Fitting a nanobody to a G3E family GTPase

A phenylalanine sits almost at the very start of the target chain, on a surface of beta strands that mixes hydrophobic side chains with positive charges. The target is a G3E family GTPase from Gemmiger formicilis, possibly just one domain of it, and the binder is a nanobody. Every structure here, and every verdict on whether binding rises, falls or holds steady, is computed rather than measured.

The target sequence: MFTSWGHETAHKYSHDELESILTTLDSGEYGAVLRAKGIVDGGDTWYEFDMVPGEHEIRTCGPDVTGKVCVIGSQLKEHEVEELFHA

The starting nanobody, numbered sequentially instead of by an antibody scheme: QVQLQESGGGLVQPGGSLRLSCAASGSLFEDDIIGWYRQAPGKQREQVATILLSGGTEYADSVKGRFTISRDNAKNTVYLQMNSLKPEDTAVYYCNARRYDLSEGQTESWGQGTQVTVSS

The two are predicted to dock like this:
């Protein structure tokens, strides 16, 4: 059945790091990911991201209190997803 | 926080059909996970069917081909169509909504349950 994993994170993500994370989620390696979204600290700027199977987008945005990420899917390997995000 | 109200339960003979409704009091979002669960006497609550409102459905093996989960976008309502009902489908059926809000965190809502009894 579908589940969601969500986590607050103080980690700072580069654009390249986010690209790698989202590509890895889309690979199916950590379960059948149907959606990923978040707003995270990128250091000099903040990023928001959105991912669905086969495509993703990373945009700059204004800051928030803390970084937040969410992954929705089936049979998610939640521990591995947490490690992937350095959360 | 969304509030959920189930309806449509009742007594039905084996082979019969029922449609359960789950009406949400607030807006449903495309990333919400809405599901039907059931609990029979002396058993643990089990997942029956789940819909991700942006797309996708999943079913427990015991109900595949007999039950269909669907939504009505205009009514903030999710349905469970139950066909070819069997005595082992007798249970209290609960609607559940799960949402991860990036600002509010993870939330979960349950309805009060509706009894489905399949008996001659």
């Amino acid at each position: 059945m579908f589940t969601s994993w969500g986590h607050e994170t103080a980690h700072k993500y580069s654009h390249d790091e986010l690209e790698s994370i989202l590509t890895t989620l889309d690979s199916g390696e950590y379960g059948a990911v149907l959606r990923a979204k978040g707003i995270v600290d990128g250091g000099d700027t903040w990023y928001e991201f959105d991912m669905v199977p086969g495509e993703h987008e990373i945009r700059t945005c204004g800051p928030d209190v803390t970084g937040k990420v969410c992954v929705i899917g089936s049979q998610l390997k939640e521990h591995e997803v947490e490690e992937l995000f350095h959360a | 926080q969304v509030q959920l109200q189930e309806s449509g339960g009742g007594l039905v003979q084996p082979g019969g059909s029922l449609r359960l409704s789950c009406a949400a009091s607030g807006s449903l979002f495309e990333d919400d996970i809405i599901g039907w669960y059931r609990q029979a006497p002396g058993k643990q609550r089990e997942q029956v069917a789940t819909i991700l409102l942006s797309g996708g459905t999943e079913y427990a093996d015991s109900v595949k081909g007999r039950f269909t989960i669907s939504r009505d976008n205009a009514k903030n309502t999710v349905y469970l169509q139950m066909n070819s009902l069997k005595p082992e489908d007798t249970a209290v059926y609960y609607c559940n909504a799960r949402r991860y809000d990036l600002s509010e965190g993870q939330t979960e809502s349950w309805g009060q349950g509706t009894q489905v009894t399949v008996s001659s």

That phenylalanine is target Phe2, and the binder's Ile33, Leu52 and Glu58 gather around it. CDR1 presents acidic side chains to target Arg35 and Lys37, while CDR3 reaches across to target Lys68 and Cys70. Each design below is made from, and compared with, the best one so far, called the parent.

What does L52F do in CDR2? It gives a poorer predicted binder. Leu52 nestles among target Phe2, Leu34 and Ile72. A ring is chemically plausible in this greasy patch, but the design cannot be placed reliably, so its contacts offer no explanation.

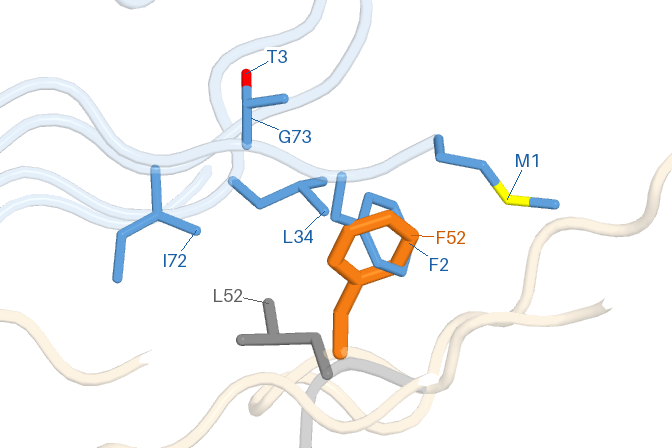
L52F overlaid on the parent's pose, with the old side chain gray, the new one orange, and target residues including Phe2, Leu34 and Ile72 blue. Each close-up shows one of several predicted models, with close polar atoms joined by dashes; only those that persist from model to model count as bonds in the text.

How does D31Y fare in CDR1? It is predicted to be deleterious. Asp31 forms salt bridges with target Arg35 and Lys37. Where the tyrosine would sit is uncertain, but losing the negative charge is a likely cost.

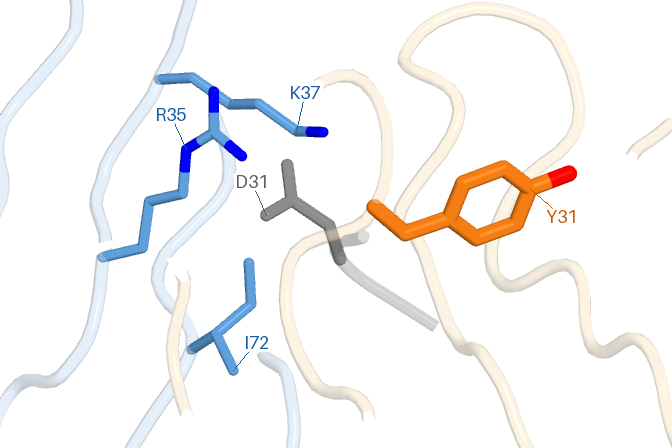
D31Y beside target Arg35, Lys37 and Ile72.

What about D31G/E58D? The pair is expected to reduce affinity. Glycine cannot make Asp31's salt bridges, and aspartate has less reach than Glu58, which hydrogen bonds to target Ser74 and the Met1 backbone. No dependable complex emerges, and either replacement could be responsible.

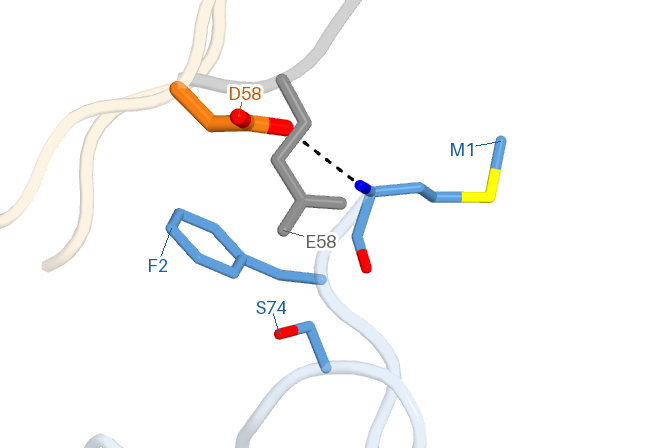
E58D with target Met1, Phe2 and Ser74.

What follows from E30W/I33T/G56V? The modelled interface deteriorates, and the binding geometry becomes unclear. In the parent, Glu30 pairs with target Arg35, Ile33 lies against Phe2, Thr3 and Ile72, and Gly56 grazes Phe2. Charge, hydrophobic surface and backbone freedom change together, so their effects cannot be separated.

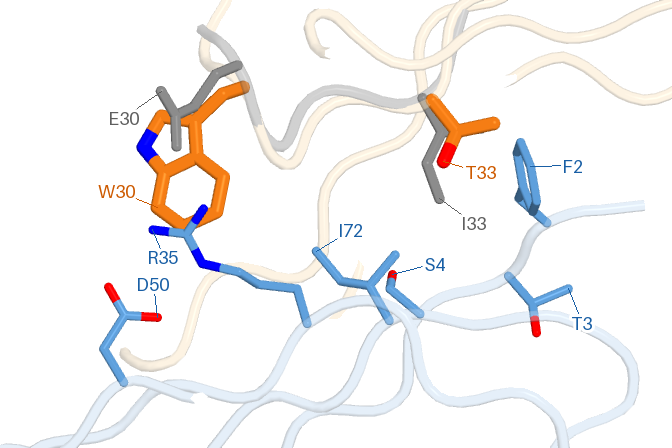
E30W and I33T overlaid on the parent's pose, near target Phe2, Arg35 and Ile72.

How does E58F compare? This design is a poorer predicted binder, with no settled position on the target. Phenylalanine could in principle lean against target Met1 and Phe2, but its ring cannot reproduce the glutamate's hydrogen bonds.

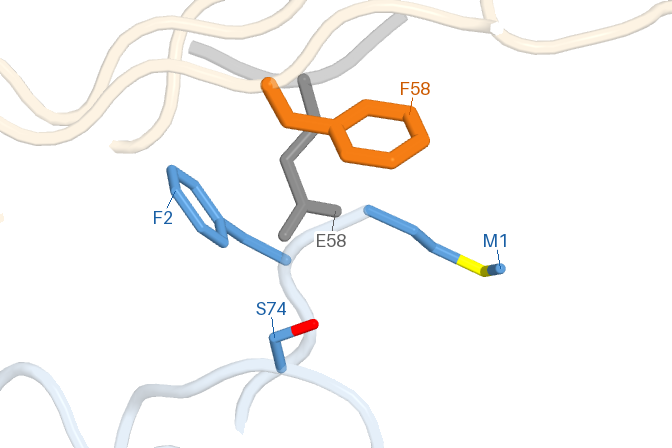
E58F near target Met1, Phe2 and Ser74.

What happens with E30D/I51P/L102Y? Affinity is expected to fall. Binder Leu102 fits against target Lys37, Gly38, Ile39, Lys68 and Val69, where tyrosine may be too bulky. Ile51 only brushes the target, but proline could distort the binder's backbone there, and Asp30 shortens the reach toward target Arg35. Without a trustworthy pose, these remain guesses.

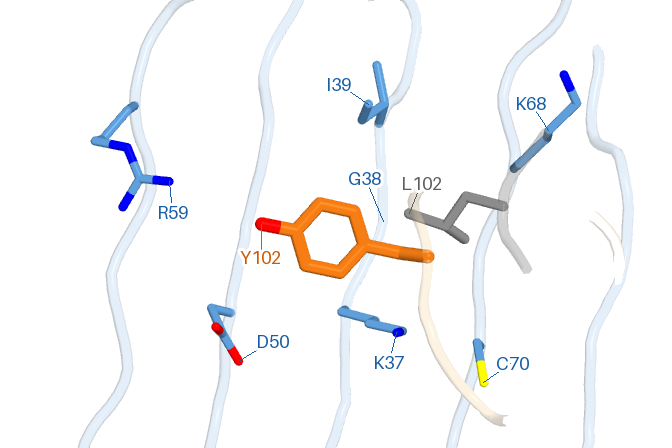
L102Y superposed on the parent's pose, among target Lys37, Gly38, Ile39 and Lys68.

And D31G/L52F/E58L? The combination is predicted to be deleterious. It removes the carboxylates facing target Arg35, Lys37 and Met1 while enlarging the side chain next to Phe2. Lost polar bonds are a reasonable suspect, although the new contacts are unresolved.

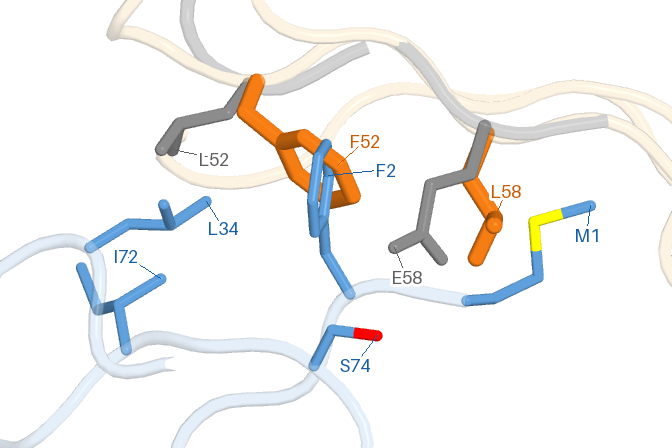
L52F and E58L on the parent's pose, with target Met1, Phe2, Leu34 and Ile72.

Where does T50V/L102Q lead? To a poorer predicted binder, whose placement is uncertain. Valine removes a hydroxyl beside target Met1, and glutamine brings a polar amide to the leucine's seat by target Ile39 and Val69. Burying that amide may be costly, but it is not tested alone.

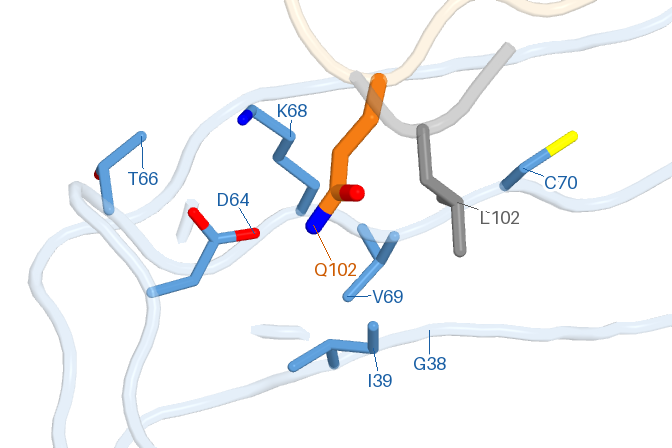
L102Q overlaid on the parent's pose, near target Gly38, Ile39, Lys68 and Val69.

What comes of L52F/G56I/S103Y? The modelled interface improves, and this design becomes the parent. Phe52 keeps the leucine's partners and adds target Arg35. Ile56 rests against target Phe2 and Leu34, where glycine offered almost nothing. In CDR3, Tyr103 hydrogen bonds to target Asp64 and lies along Lys68, which serine only skimmed. Binder Leu102 also gains target Cys70, while Ile33 and Asp31 give up some packing. Since L52F alone is unfavorable, the ring either benefits from its new neighbors or is outweighed by their gains.

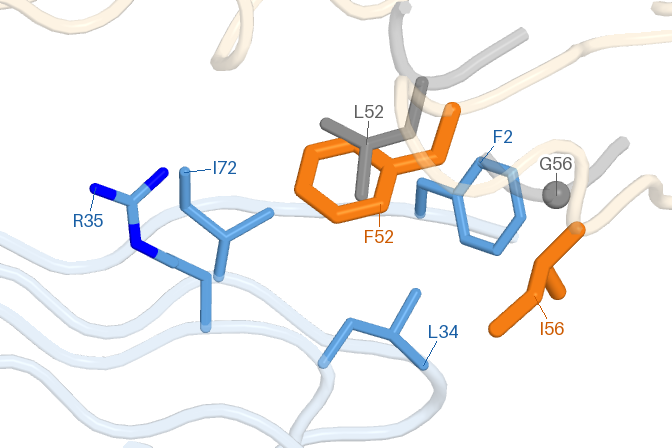
L52F and G56I against target Phe2, Leu34, Arg35 and Ile72.

What is the effect of E30D/Y100H? It is predicted to be neutral, and the parent stays. Asp30 loses the salt bridge to target Arg35, while His100 touches target Ser4, Gly6 and Cys70 just as tyrosine does. Both replacements may matter little, or they may cancel.

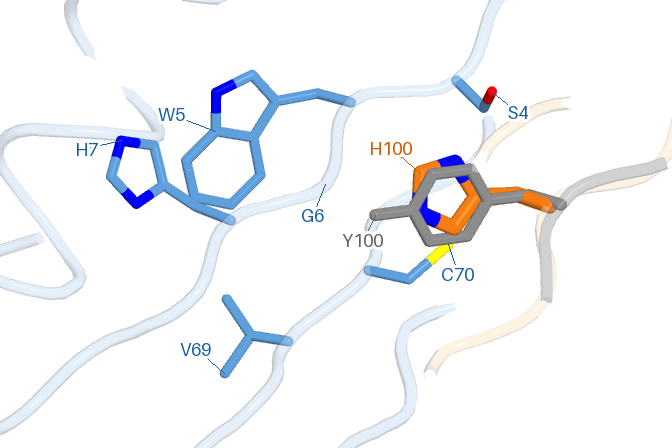
Y100H beside target Ser4, Gly6 and Cys70.

How does R98Q play out in CDR3? It is expected to reduce affinity sharply. Arg98 hydrogen bonds to the backbone of target Phe2. The shorter, uncharged glutamine may be unable to stand in, though the model is too uncertain to show this.

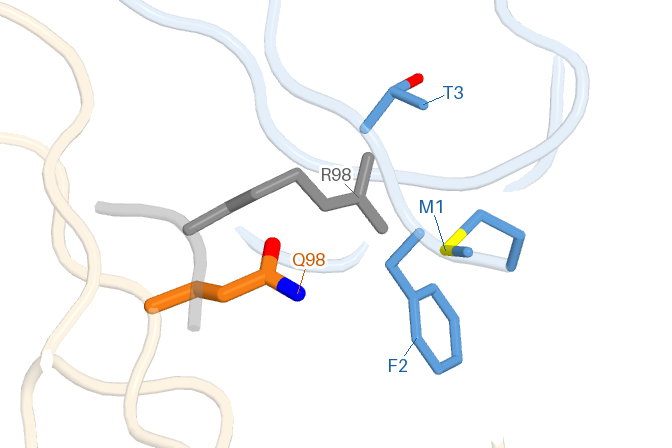
R98Q with target Met1, Phe2 and Thr3.

What about R98L at the same position? The design is a poorer predicted binder and finds no convincing pose. A leucine side chain has no hydrogen bond donor to offer the target's Phe2 backbone, which may account for the loss.

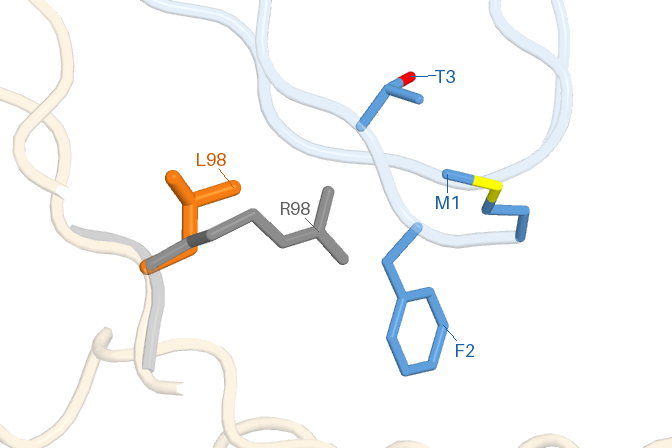
R98L superposed on the parent's pose, by target Met1, Phe2 and Thr3.

What does T50A/S54R do in CDR2? It makes a far better predicted binder, which takes over as the parent. Ala50 keeps the threonine's contact with target Phe2. Ser54 has no lasting partner, whereas Arg54 stretches along target Arg35 and Val52. This brings like charges close, but arginines can stack their flat ends, and the added packing may outweigh the repulsion. Elsewhere, binder Asp31 and Gln47 regain packing with target Arg35 and Met1 respectively, while Glu30 loses its salt bridge and Glu58 its bond to target Ser74. Neither replacement can be credited alone.

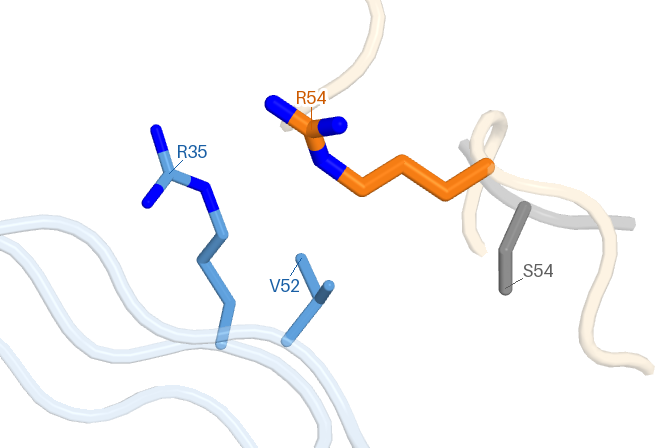
S54R alongside target Arg35 and Val52.

How does R54S/E58D/R98K compare? The modelled interface deteriorates badly. Ser54 lets go of target Arg35 and Val52. Asp58 still touches target Met1 and Phe2 but lacks the glutamate's hydrogen bonds to their backbone, and Lys98 makes no persistent contact. Positions 58 and 98 keep their charges yet lose their bonds, suggesting that length and shape matter there.

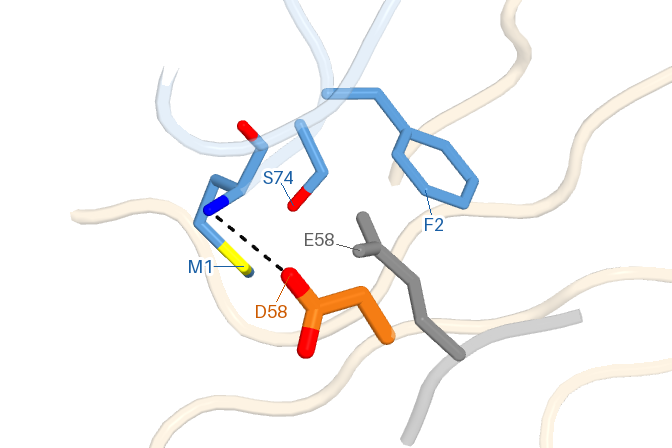
E58D next to target Met1, Phe2 and Ser74.

And Y100H by itself? It is predicted to be beneficial, and is carried into the new parent. His100 keeps the backbone hydrogen bond to target Lys37, trades contacts with Gly6 and Cys70 for Ser4 and Ile72, and adds a hydrogen bond to Ser4. The smaller polar ring seems to suit this spot. Its earlier neutral showing could reflect the accompanying E30D or the different parent.

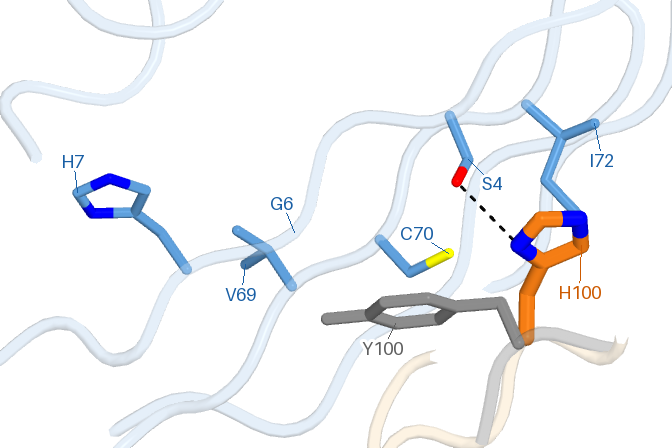
Y100H among target Ser4, Gly6, Cys70 and Ile72.

What happens with E58H? Predicted affinity drops steeply, and the binder's position becomes doubtful. Histidine probably cannot mimic the way a glutamate's carboxylate accepts hydrogen bonds from the backbone of target Met1 and Phe2.

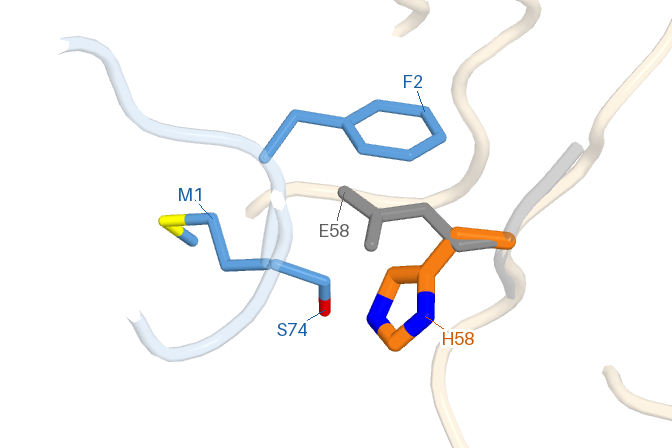
E58H overlaid on the parent's pose, with target Met1, Phe2 and Ser74.

How does F52Y/E58K fare? It is a far poorer predicted binder. Lys58 reverses the charge and loses the backbone hydrogen bonds, keeping only a contact with target Phe2. Tyr52 stays in the hydrophobic patch but parts from target Arg35, and binder Arg54 slips off target Val52. The lysine fits the pattern at position 58, though the added hydroxyl may contribute.

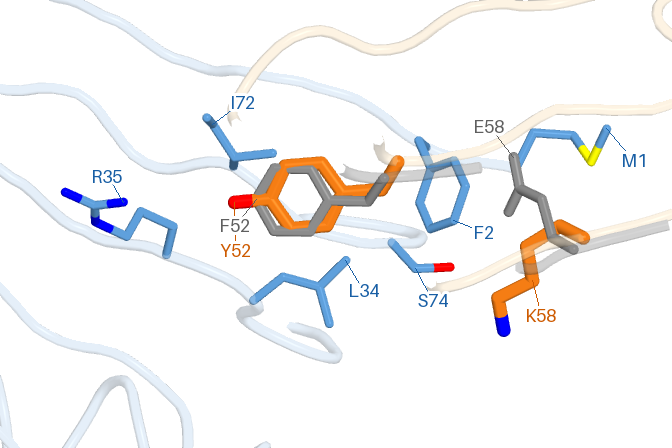
F52Y and E58K with target Met1, Phe2, Leu34, Arg35 and Ile72.

What does F52W bring? The replacement is predicted to be strongly deleterious. Trp52 retains target Leu34 and Arg35 but loses Phe2 and Ile72. Binder Arg54 also leaves target Val52, and His100 loses its backbone bond to target Lys37, as though the oversized ring shifts the wider interface.

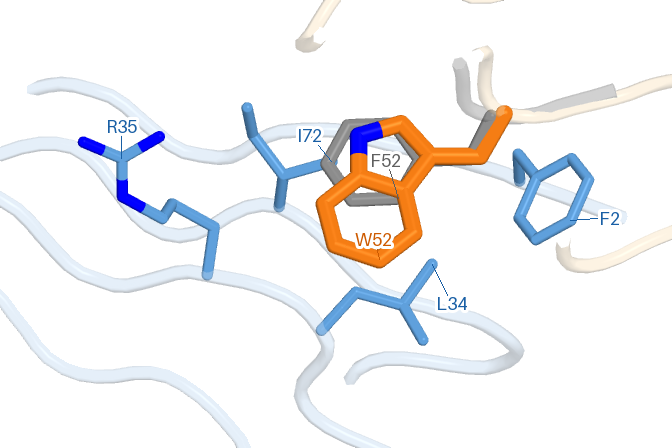
F52W near target Phe2, Leu34, Arg35 and Ile72.

What follows from D31S/H100N? The pair is expected to reduce affinity greatly. Serine cannot form salt bridges with target Arg35 and Lys37, and asparagine lacks the ring that sits against target Ser4 and Ile72. The complex is too poorly defined to apportion the loss.

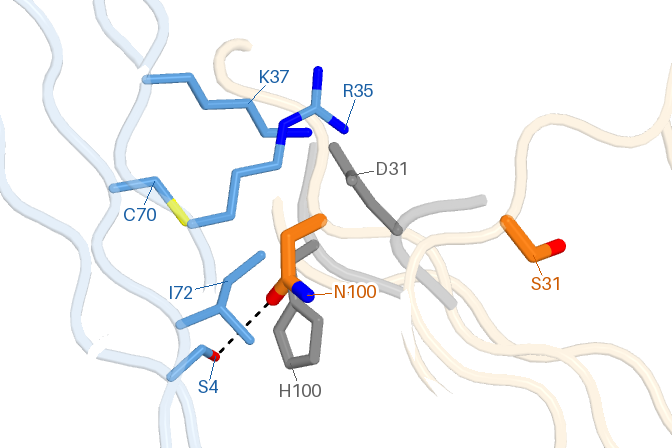
H100N and D31S beside target Ser4, Arg35, Lys37 and Ile72.

The best design overall carries T50A/L52F/S54R/G56I/Y100H/S103Y. It is a far better predicted binder than the starting nanobody, and its interface is modelled with confidence.

Its sequence: QVQLQESGGGLVQPGGSLRLSCAASGSLFEDDIIGWYRQAPGKQREQVAAIFLRGITEYADSVKGRFTISRDNAKNTVYLQMNSLKPEDTAVYYCNARRHDLYEGQTESWGQGTQVTVSS

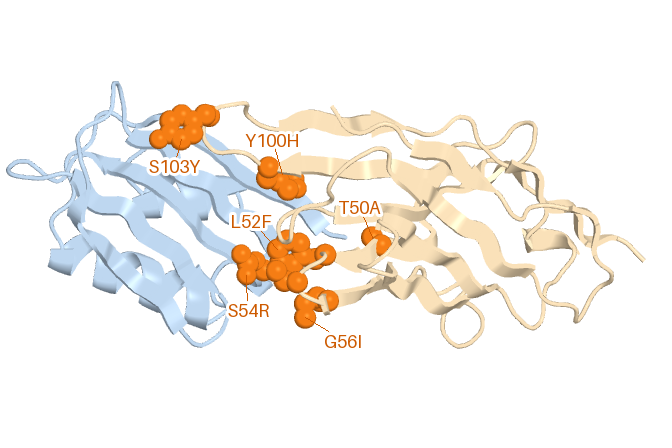
The whole final complex, with the target pale blue, the binder pale orange, and side chains that differ from the start as orange spheres.

So what does this target want from a binder? The predictions favor a fitted hydrophobic cover over target Phe2, Leu34 and Ile72, built from binder Ile33, Ala50, Phe52 and Ile56. Phenylalanine at 52 is favored only in company with other replacements. Beside this patch, binder Glu58 and Arg98 hydrogen bond to the backbone at the start of the target chain, and every design that changes either fares worse.

Around target Arg35 and Lys37, the models prefer an acidic Asp31, with the long Arg54 reaching across Arg35 to Val52, while the Glu30 salt bridge looks dispensable. In CDR3 they favor a small polar ring at 100 and Gln106 for bonds to target Ser4, an aliphatic Leu102 against target Gly38 and Val69, and Tyr103 reaching target Asp64.

The predictions argue against removing the charge at 31, crowding 52 with tryptophan and, more tentatively, putting a polar or aromatic side chain at 102. They also warn against assuming that the same charge on a shorter side chain will do at 58 or 98.